# Minibinder variants against a Reichenbachiella MPN domain-containing protein

Target sequence: MSKKVIVDHEILASMHRHALADFPNECVGFFFGESAGEAKKVTEYTPLENSKVGDQRRRFEVDPKDYMAAEKYAIESKQELLGVYHSHPKHPAEPSVHDRAQALPFFSYIIASVSETAVQNTRSWQLNEQNEFEEEIITNE

Starting binder: HYSDRDKKRLTLLAWLAQSLADSFTRMGLVSPEVRRRWRAFVRRLERGEISLEDGVEELREFIALVLGGEGNREAYEELVEFAEVLLAD

Here is the predicted structure of the unmutated complex.
């Protein structure tokens, strides 16, 4: 069953700016808000620095300490950590094998497909009970 | 019977514990027996077979076993602090 991820227009625009600024490297960050039924409402994001990866890096990596800091931030700001966004420079907004290896259940994974000058599209994914990615409906408001 | 919020937090804790266990193994800080027990513990966390409170306590015990030998103390203290933040919320 598809779920919804509703992203504040300005938050989505900021994620897109981050993706374009980091091209040709993958950008990464966390997003926050609240869950209501089958929907997640995204009202804040925090970029995660990816400059430590090196100039040849094609894939995002989020280690346990990054998730730990993000969850602590969510608690302190009285929000829910909803997921991770990242970009795919010159590749579709579909989960790669690497993305599947990094994914955790319950979190949403927003992927923006980007070229040097533009965001091609943005899609959202979540692991189902069989640990396979299913697409979520992503909208902005 | 855990809420979705508790299940998400148990999942994060399990993933952190697994990553830490992998690090300890690479550094040679744990015996094969301790590593097996740690993997079994991680699976219980992933399956929601223990409460968050009991999971944090068992995590402290595994960290104490490793610190008795040596390790990256800063990373371990951060994990313990995170677990306490989860319990306080």
């Amino acid at each position: 069953m598809s779920k919804k991820v509703i992203v504040d227009h300005e938050i989505l625009a900021s994620m897109h700016r981050h993706a374009l600024a980091d091209f040709p490297n993958e950008c990464v960050g966390f997003f926050f808000g609240e869950s209501a039924g089958e929907a997640k409402k995204v009202t804040e994001y925090t970029p995660l620095e990816n400059s430590k990866v090196g100039d040849q890096r094609r894939r995002f990596e989020v280690d346990p300490k990054d998730y730990m800091a993000a969850e602590k931030y969510a608690i302190e700001s009285k929000q829910e950590l909803l997921g991770v966004y990242h970009s795919h420079p010159k590749h579709p907004a579909e989960p790669s094998v690497h993305d599947r290896a990094q994914a955790l259940p319950f979190f949403s994974y927003i992927i923006a497909s980007v070229s040097e000058t533009a965001v091609q599209n943005t899609r959202s994914w979540q692991l189902n009970e069989q640990n396979e990615f299913e697409e979520e409906i992503i909208t902005n408001e | 019977h855990y809420s979705d919020r508790d299940k998400k937090r148990l999942t994060l804790l399990a993933w952190l514990a697994q990553s830490l266990a992998d690090s300890f193994t690479r550094m040679g800080l744990v015996s094969p027996e301790v590593r097996r027990r740690w993997r079994a513990f991680v699976r219980r966390l992933e399956r929601g077979e223990i409460s968050l409170e009991d999971g944090v306590e068992e995590l402290r015990e595994f960290i104490a076993l490793v610190l008795g030998g040596e390790g990256n103390r800063e990373a371990y203290e951060e994990l313990v602090e995170f677990a306490e933040v989860l319990l306080a919320d």

All structures and outcomes here were computed, and none was confirmed by experiment.

## Helix 1 and the target surface from Pro64 to Phe107

The first variant combined W15A and L16Y. Binder Trp15 had rested on target Asp63, Pro64, Tyr67 and Leu104, and binder Leu16 on target Pro64 and Met68. The variant showed far better predicted binding and became the incumbent. Ala15 kept target Pro64 and Leu104, while Tyr16 lay against target Pro64 and Lys65. Removing the bulky indole may have let the helix sit better, though the two edits were not tested separately.

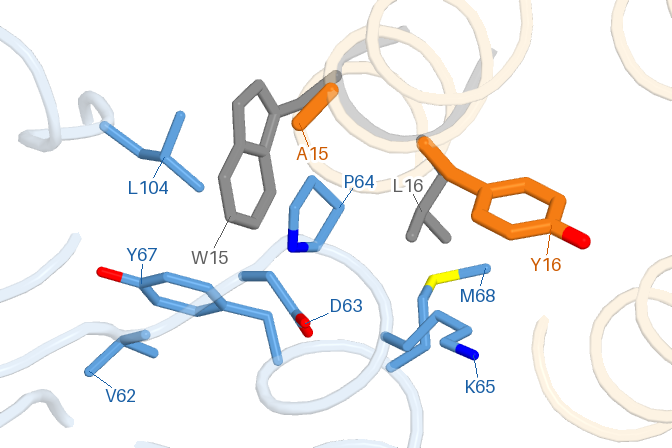
W15A and L16Y near target Pro64, Lys65 and Leu104, with old side chains gray, new ones orange and target residues blue. Each close-up shows one of several predicted models, with close polar atoms joined by dashes; the text goes by what most predictions agree on, which may be fewer bonds.

K8R changed a binder lysine that hydrogen-bonded to the target's Leu81 backbone and leaned on its Phe106 and Phe107. The edit left predicted affinity about as it was and was not kept. Arginine retained both rings and exchanged the backbone bond for a salt bridge to target Glu71, apparently an even trade.

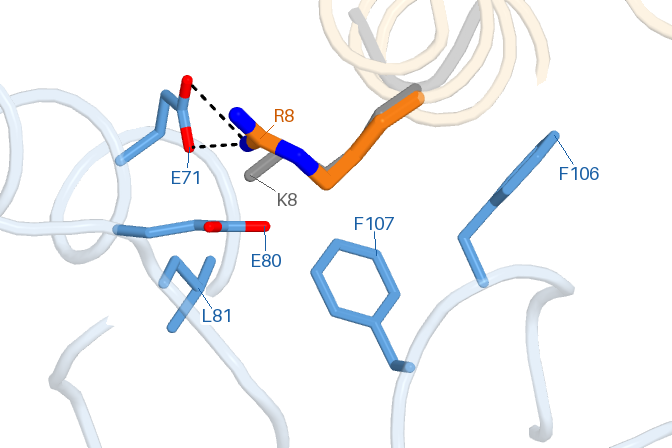
K8R among target Glu71, Leu81, Phe106 and Phe107.

L12Y replaced the binder leucine nestled among target Tyr67, Glu71 and Phe107. For the binder carrying it, modelled association was strongly disfavored relative to the incumbent. No reliable bound arrangement emerged, so the new contacts were unknown. The site probably lacked room for a rigid ring with a polar tip.

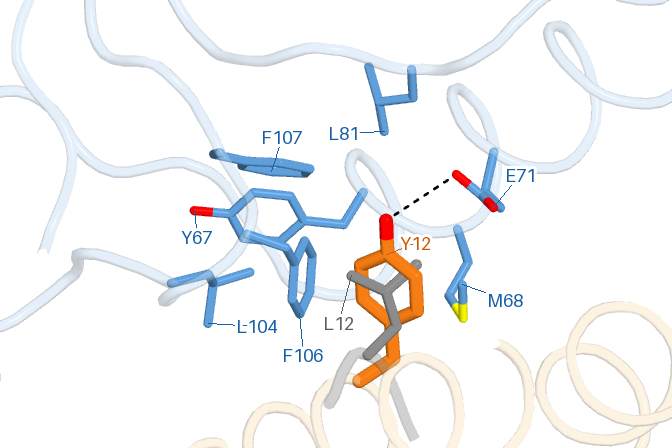
L12Y beside target Tyr67, Glu71 and Phe107.

K7W and K8Y came together. Both binder lysines had touched target Phe106, and Lys8 also engaged the target's Phe107 and Leu81 backbone. As far as predicted binding went, the pair was highly detrimental. The binder shifted, Trp7 found no lasting partner, and Tyr8 lay among target Tyr67, Leu104, Phe106 and Phe107, hydrogen-bonding to Glu71. Binder Arg5 reached target Phe106, but binder Thr11 came away from target Leu104, Pro105 and Phe106. Losing that grip and the backbone bond likely outweighed the aromatic gains.

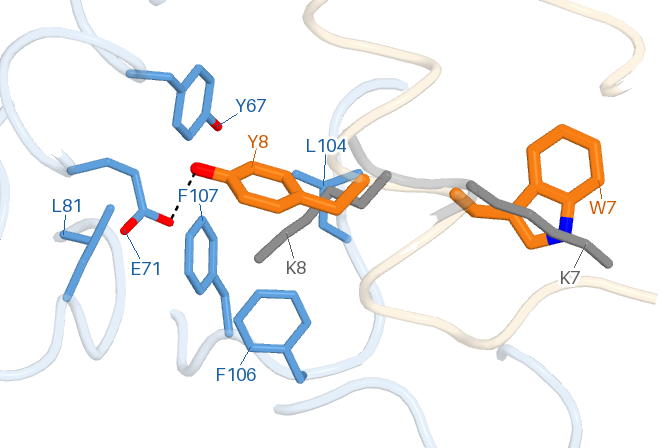
K7W and K8Y near target Tyr67, Glu71 and Phe106, with the old binder superimposed on the new pose.

## The binder's loops and helices

S51T altered a binder loop serine that had no stable contact with the target. The variant was predicted to be affinity-lowering and was dropped. Threonine made no stable contact either, so the interface did not explain the result.

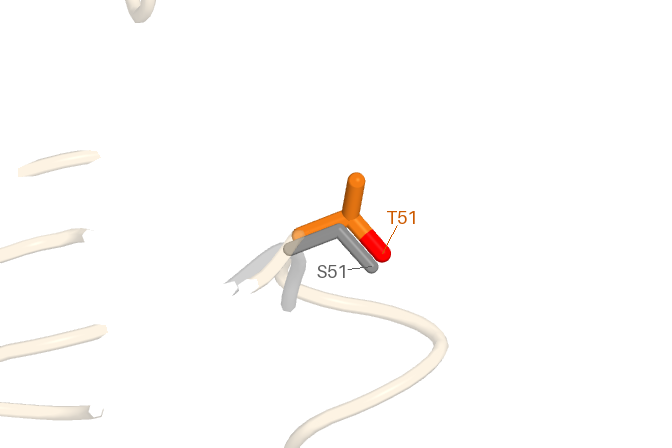
S51T, with no target residue near enough to draw.

The next variant carried D4A, R9M and L86E. Binder Asp4 had no regular partner, binder Arg9 formed a salt bridge with target Glu71 and touched Ile75, and binder Leu86 met target Met68. The variant showed much poorer computed binding and could not be placed with confidence. Removing a positive charge and adding a carboxylate near this acidic, partly greasy target helix could both have hurt.

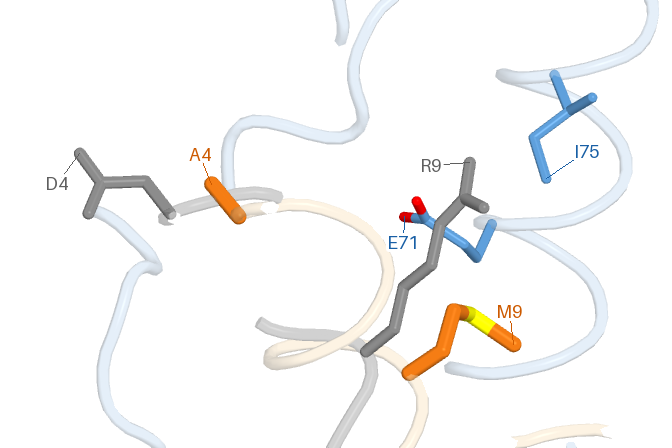
R9M and D4A, with target Glu71 and Ile75.

K8M, R9H and A15G all fell on binder helix 1. Lys8 had held the target's Leu81 backbone, Phe106 and Phe107, Arg9 its Glu71 and Ile75, and Ala15 its Pro64 and Leu104. Together the edits greatly weakened predicted affinity. Met8 touched target Leu104 and Phe107 without the backbone bond, His9 hydrogen-bonded to target Glu71, and Gly15 only grazed target Pro64. Binder Arg5 gained salt bridges, but binder Lys7 and Thr11 lost contacts around target Phe106. The missing lysine amine and glycine's poor helix propensity were both plausible causes.

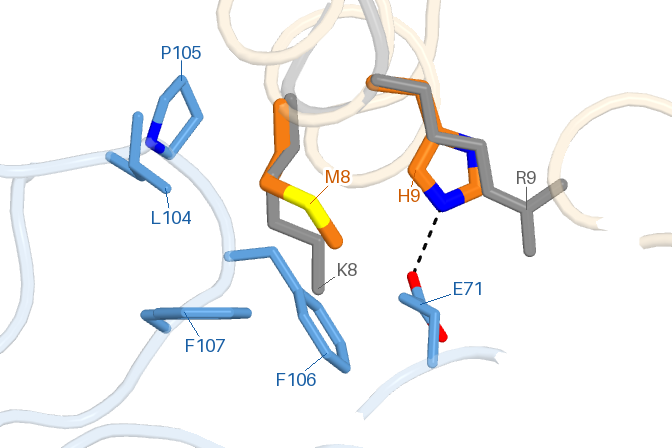
K8M and R9H near target Glu71, Leu104 and Phe107, with the old binder overlaid on the new pose.

D4Y, L12V and A15Y followed. Binder Asp4 was unengaged, while Leu12 sat on the target's Tyr67, Glu71 and Phe107, and Ala15 on its Pro64 and Leu104. For this binder, computed association was disfavored relative to the incumbent. Tyr4 hydrogen-bonded to the target's Phe106 backbone, Tyr15 to its Val62 backbone and Gln102, and Val12 traded target Glu71 for Met68. The added bonds may not have repaid a looser fit at position 12 or renewed bulk at 15.

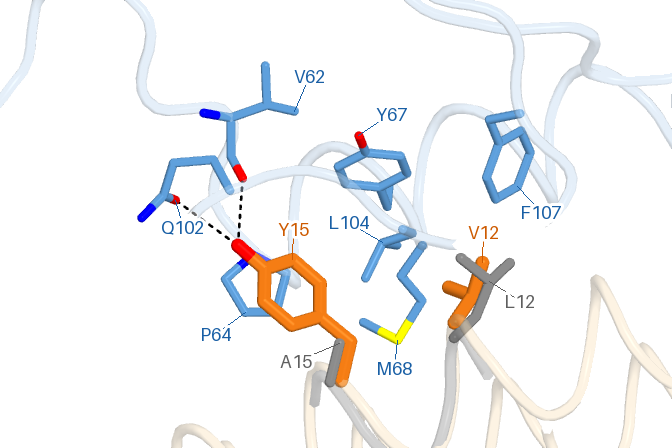
A15Y and L12V among target Val62, Tyr67, Met68 and Gln102.

G48Y put a side chain on a binder loop glycine that had made no persistent target contact. As far as predicted binding went, it was beneficial, and the variant became the incumbent. Tyr48 settled against target Phe106, probably covering more of a hydrophobic ring that helix 1 already touched.

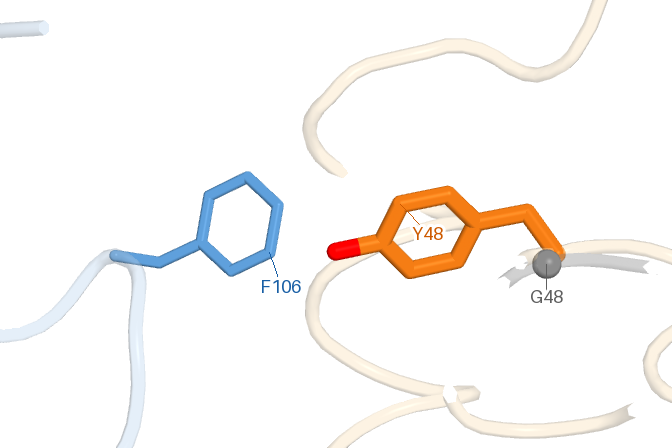
G48Y next to target Phe106.

K7A and L12F removed the binder lysine lying on target Phe106 and enlarged the binder leucine facing target Tyr67, Glu71 and Phe107. The variant was predicted to be sharply affinity-lowering, with no dependable pose. This echoed L12Y and suggested that rings fit poorly at position 12, although K7A may have contributed.

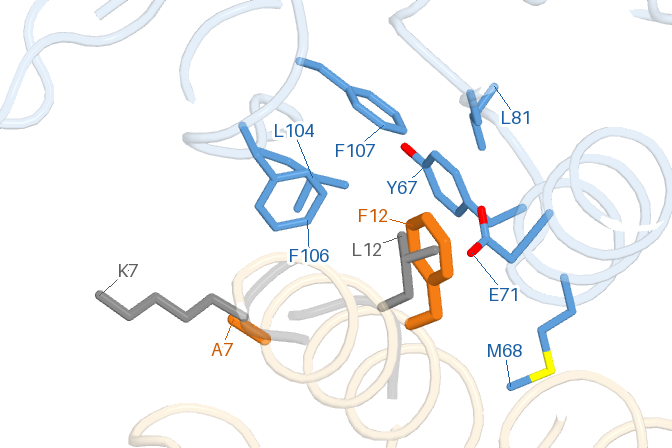
L12F and K7A near target Tyr67, Glu71, Phe106 and Phe107.

## Helices 4 and 1 along the target helix

E78W and F82V edited binder helix 4, where Glu78 had formed a salt bridge with target Lys65 and Phe82 had covered target Met68 and Glu71. The variant showed poorer modelled binding. Trp78 still touched Lys65 but could not pair with its charge, and Val82 kept only Met68. Binder Arg9 and Val85 also left target Ile75. Contacts gained elsewhere on the target helix apparently did not compensate.

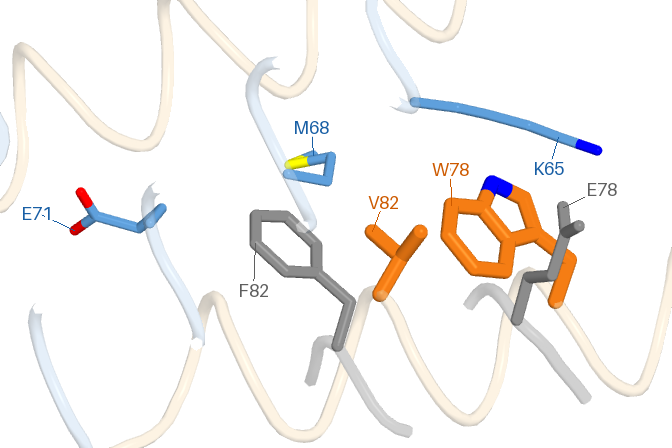
E78W and F82V opposite target Lys65, Met68 and Glu71.

A15I, E81L and L86H spanned both helices. Binder Ala15 had touched target Pro64, binder Glu81 had paired with target Lys72, and binder Leu86 had brushed target Glu71 and Ile75. The combination weakened expected affinity by a wide margin. Ile15 added target Tyr67 and Leu104, the new leucine met Lys72 without a salt bridge, and His86 stayed peripheral. Binder Tyr16 lost target Lys65. Crowding at position 15 or the missing charge pair may have been responsible.

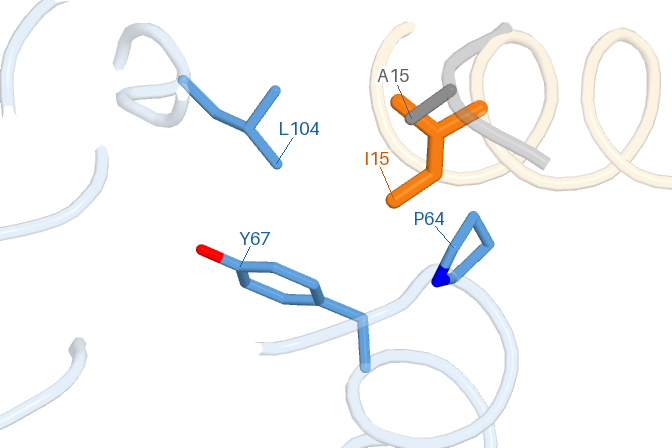
A15I beside target Pro64, Tyr67 and Leu104.

L12R and Y16M replaced binder Leu12, on target Tyr67, Glu71 and Phe107, and binder Tyr16, on target Lys65 and Met68. For the binder carrying both, predicted association was heavily disfavored relative to the incumbent, and its placement was uncertain. Pushing a long, charged side chain into a largely nonpolar site was a likely cost, possibly compounded by losing the tyrosine ring.

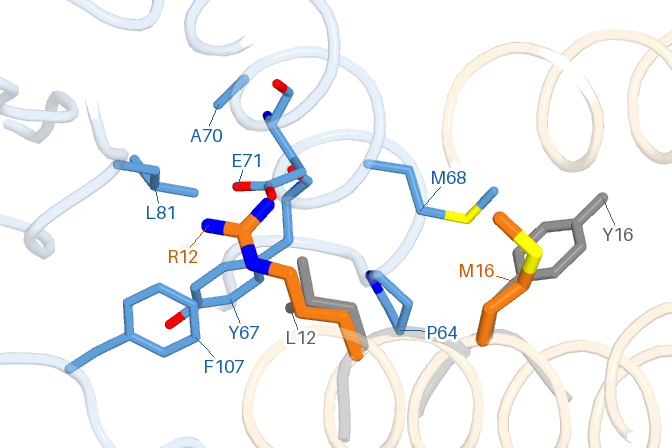
L12R and Y16M near target Tyr67, Met68, Glu71 and Phe107, with the variant superimposed on the earlier pose.

## Contacts around target Phe106, Glu71 and Met68

D4R, R9K and F82T were made together. Binder Asp4 had skimmed target Phe106, binder Arg9 had bridged to target Glu71 and touched Ile75, and binder Phe82 had lain on target Met68 and Glu71. For predicted binding the set was beneficial, and all three edits entered the incumbent. Arg4 lay against Phe106, Lys9 scarcely reached Glu71 and Ile75, and Thr82 kept Met68, now joined by binder Leu86. The salt bridge from binder Glu78 to target Lys65 disappeared, as did further packing on Ile75. Better coverage of Phe106 might have offset these losses, but no edit could be credited alone.

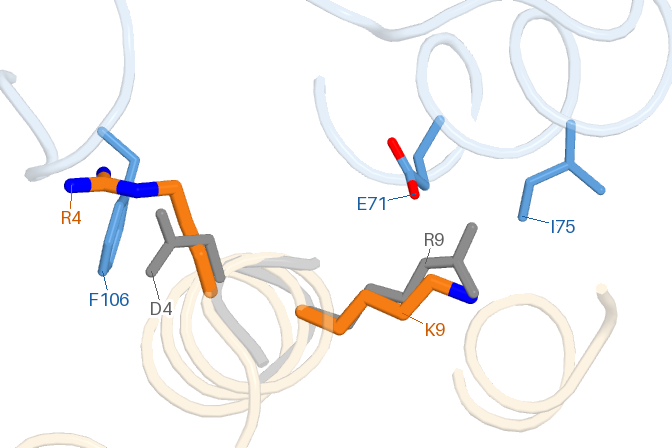
D4R and R9K with target Glu71, Ile75 and Phe106.

Y16A trimmed the binder tyrosine spanning target Lys65 and Met68. The variant was computed to be affinity-lowering, so Tyr16 stayed. Alanine made only glancing contact with target Pro64 and Met68. Helix 4 picked up contacts, but these seemingly could not replace the surface the ring had buried.

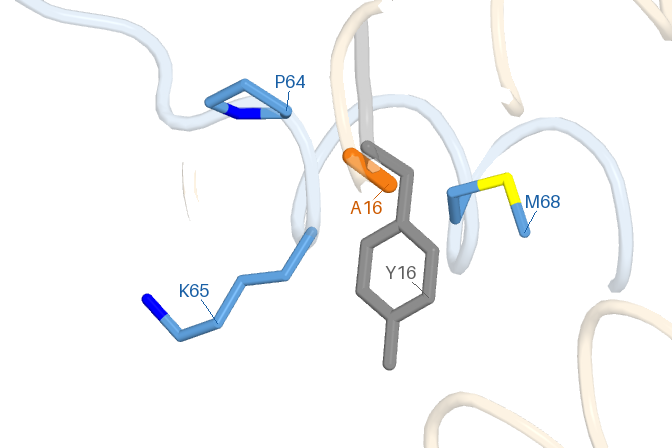
Y16A opposite target Pro64, Lys65 and Met68.

K8R was tried again, now with binder Lys8 forming a salt bridge to target Glu80 as well as engaging the target's Leu81 backbone, Phe106 and Phe107. The variant showed essentially unchanged predicted binding and was not adopted. Arginine again kept the rings and turned to target Glu71, which presumably balanced the polar contacts it gave up.

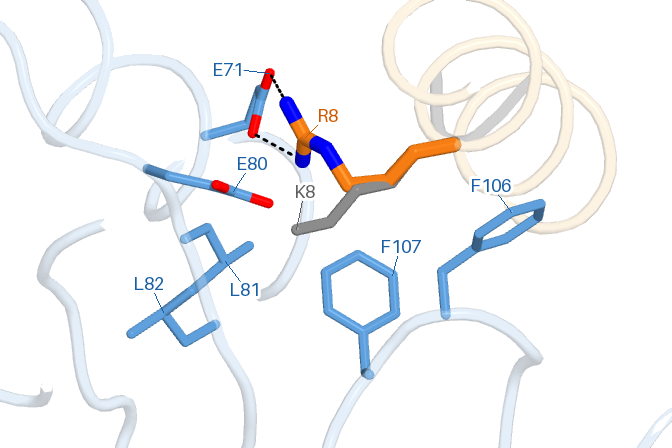
K8R among target Glu71, Glu80, Leu81, Phe106 and Phe107.

## The whole interface

The best design overall carried D4R, R9K, W15A, L16Y, G48Y and F82T. It was predicted to bind far better than the start, with a confidently modelled interface.

Final binder: HYSRRDKKKLTLLAAYAQSLADSFTRMGLVSPEVRRRWRAFVRRLERYEISLEDGVEELREFIALVLGGEGNREAYEELVETAEVLLAD

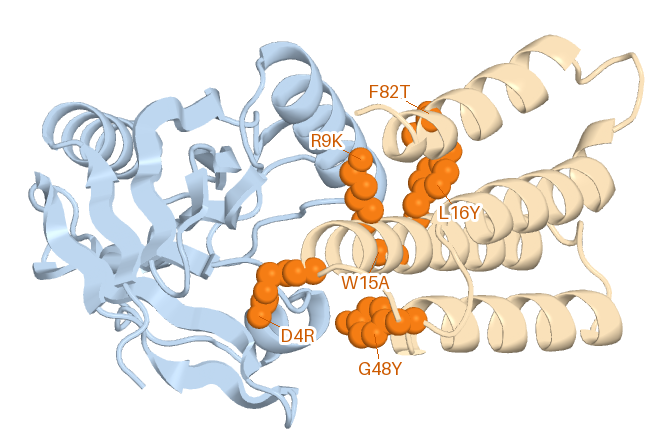
The final complex, with the target pale blue, the binder pale orange and side chains that differ from the start as orange spheres.

The predictions favored an interface carried by binder helix 1. They preferred leucine at position 12, against target Tyr67, Glu71 and Phe107, a small alanine at 15, by target Pro64, and a tyrosine ring at 16, over target Lys65 and Met68. Position 8 suited lysine or arginine, whose long chain could lie on target Phe106 and Phe107 while its charged tip found a polar partner.

They also favored surrounding target Phe106 with binder Arg4, Lys7 and Tyr48, while binder Thr11 stayed on target Leu104 and Pro105. On helix 4, modest side chains at 82, 85 and 86 sufficed against target Met68 and Lys72, and the salt bridges from binder positions 9 and 78 were dispensable in the best combination.

The predictions disfavored rings or a charge at 12, uncharged residues at 8, glycine or bulk at 15, and alanine at 16, though much of that evidence came from combined edits. New contacts alone did not ensure better predicted binding.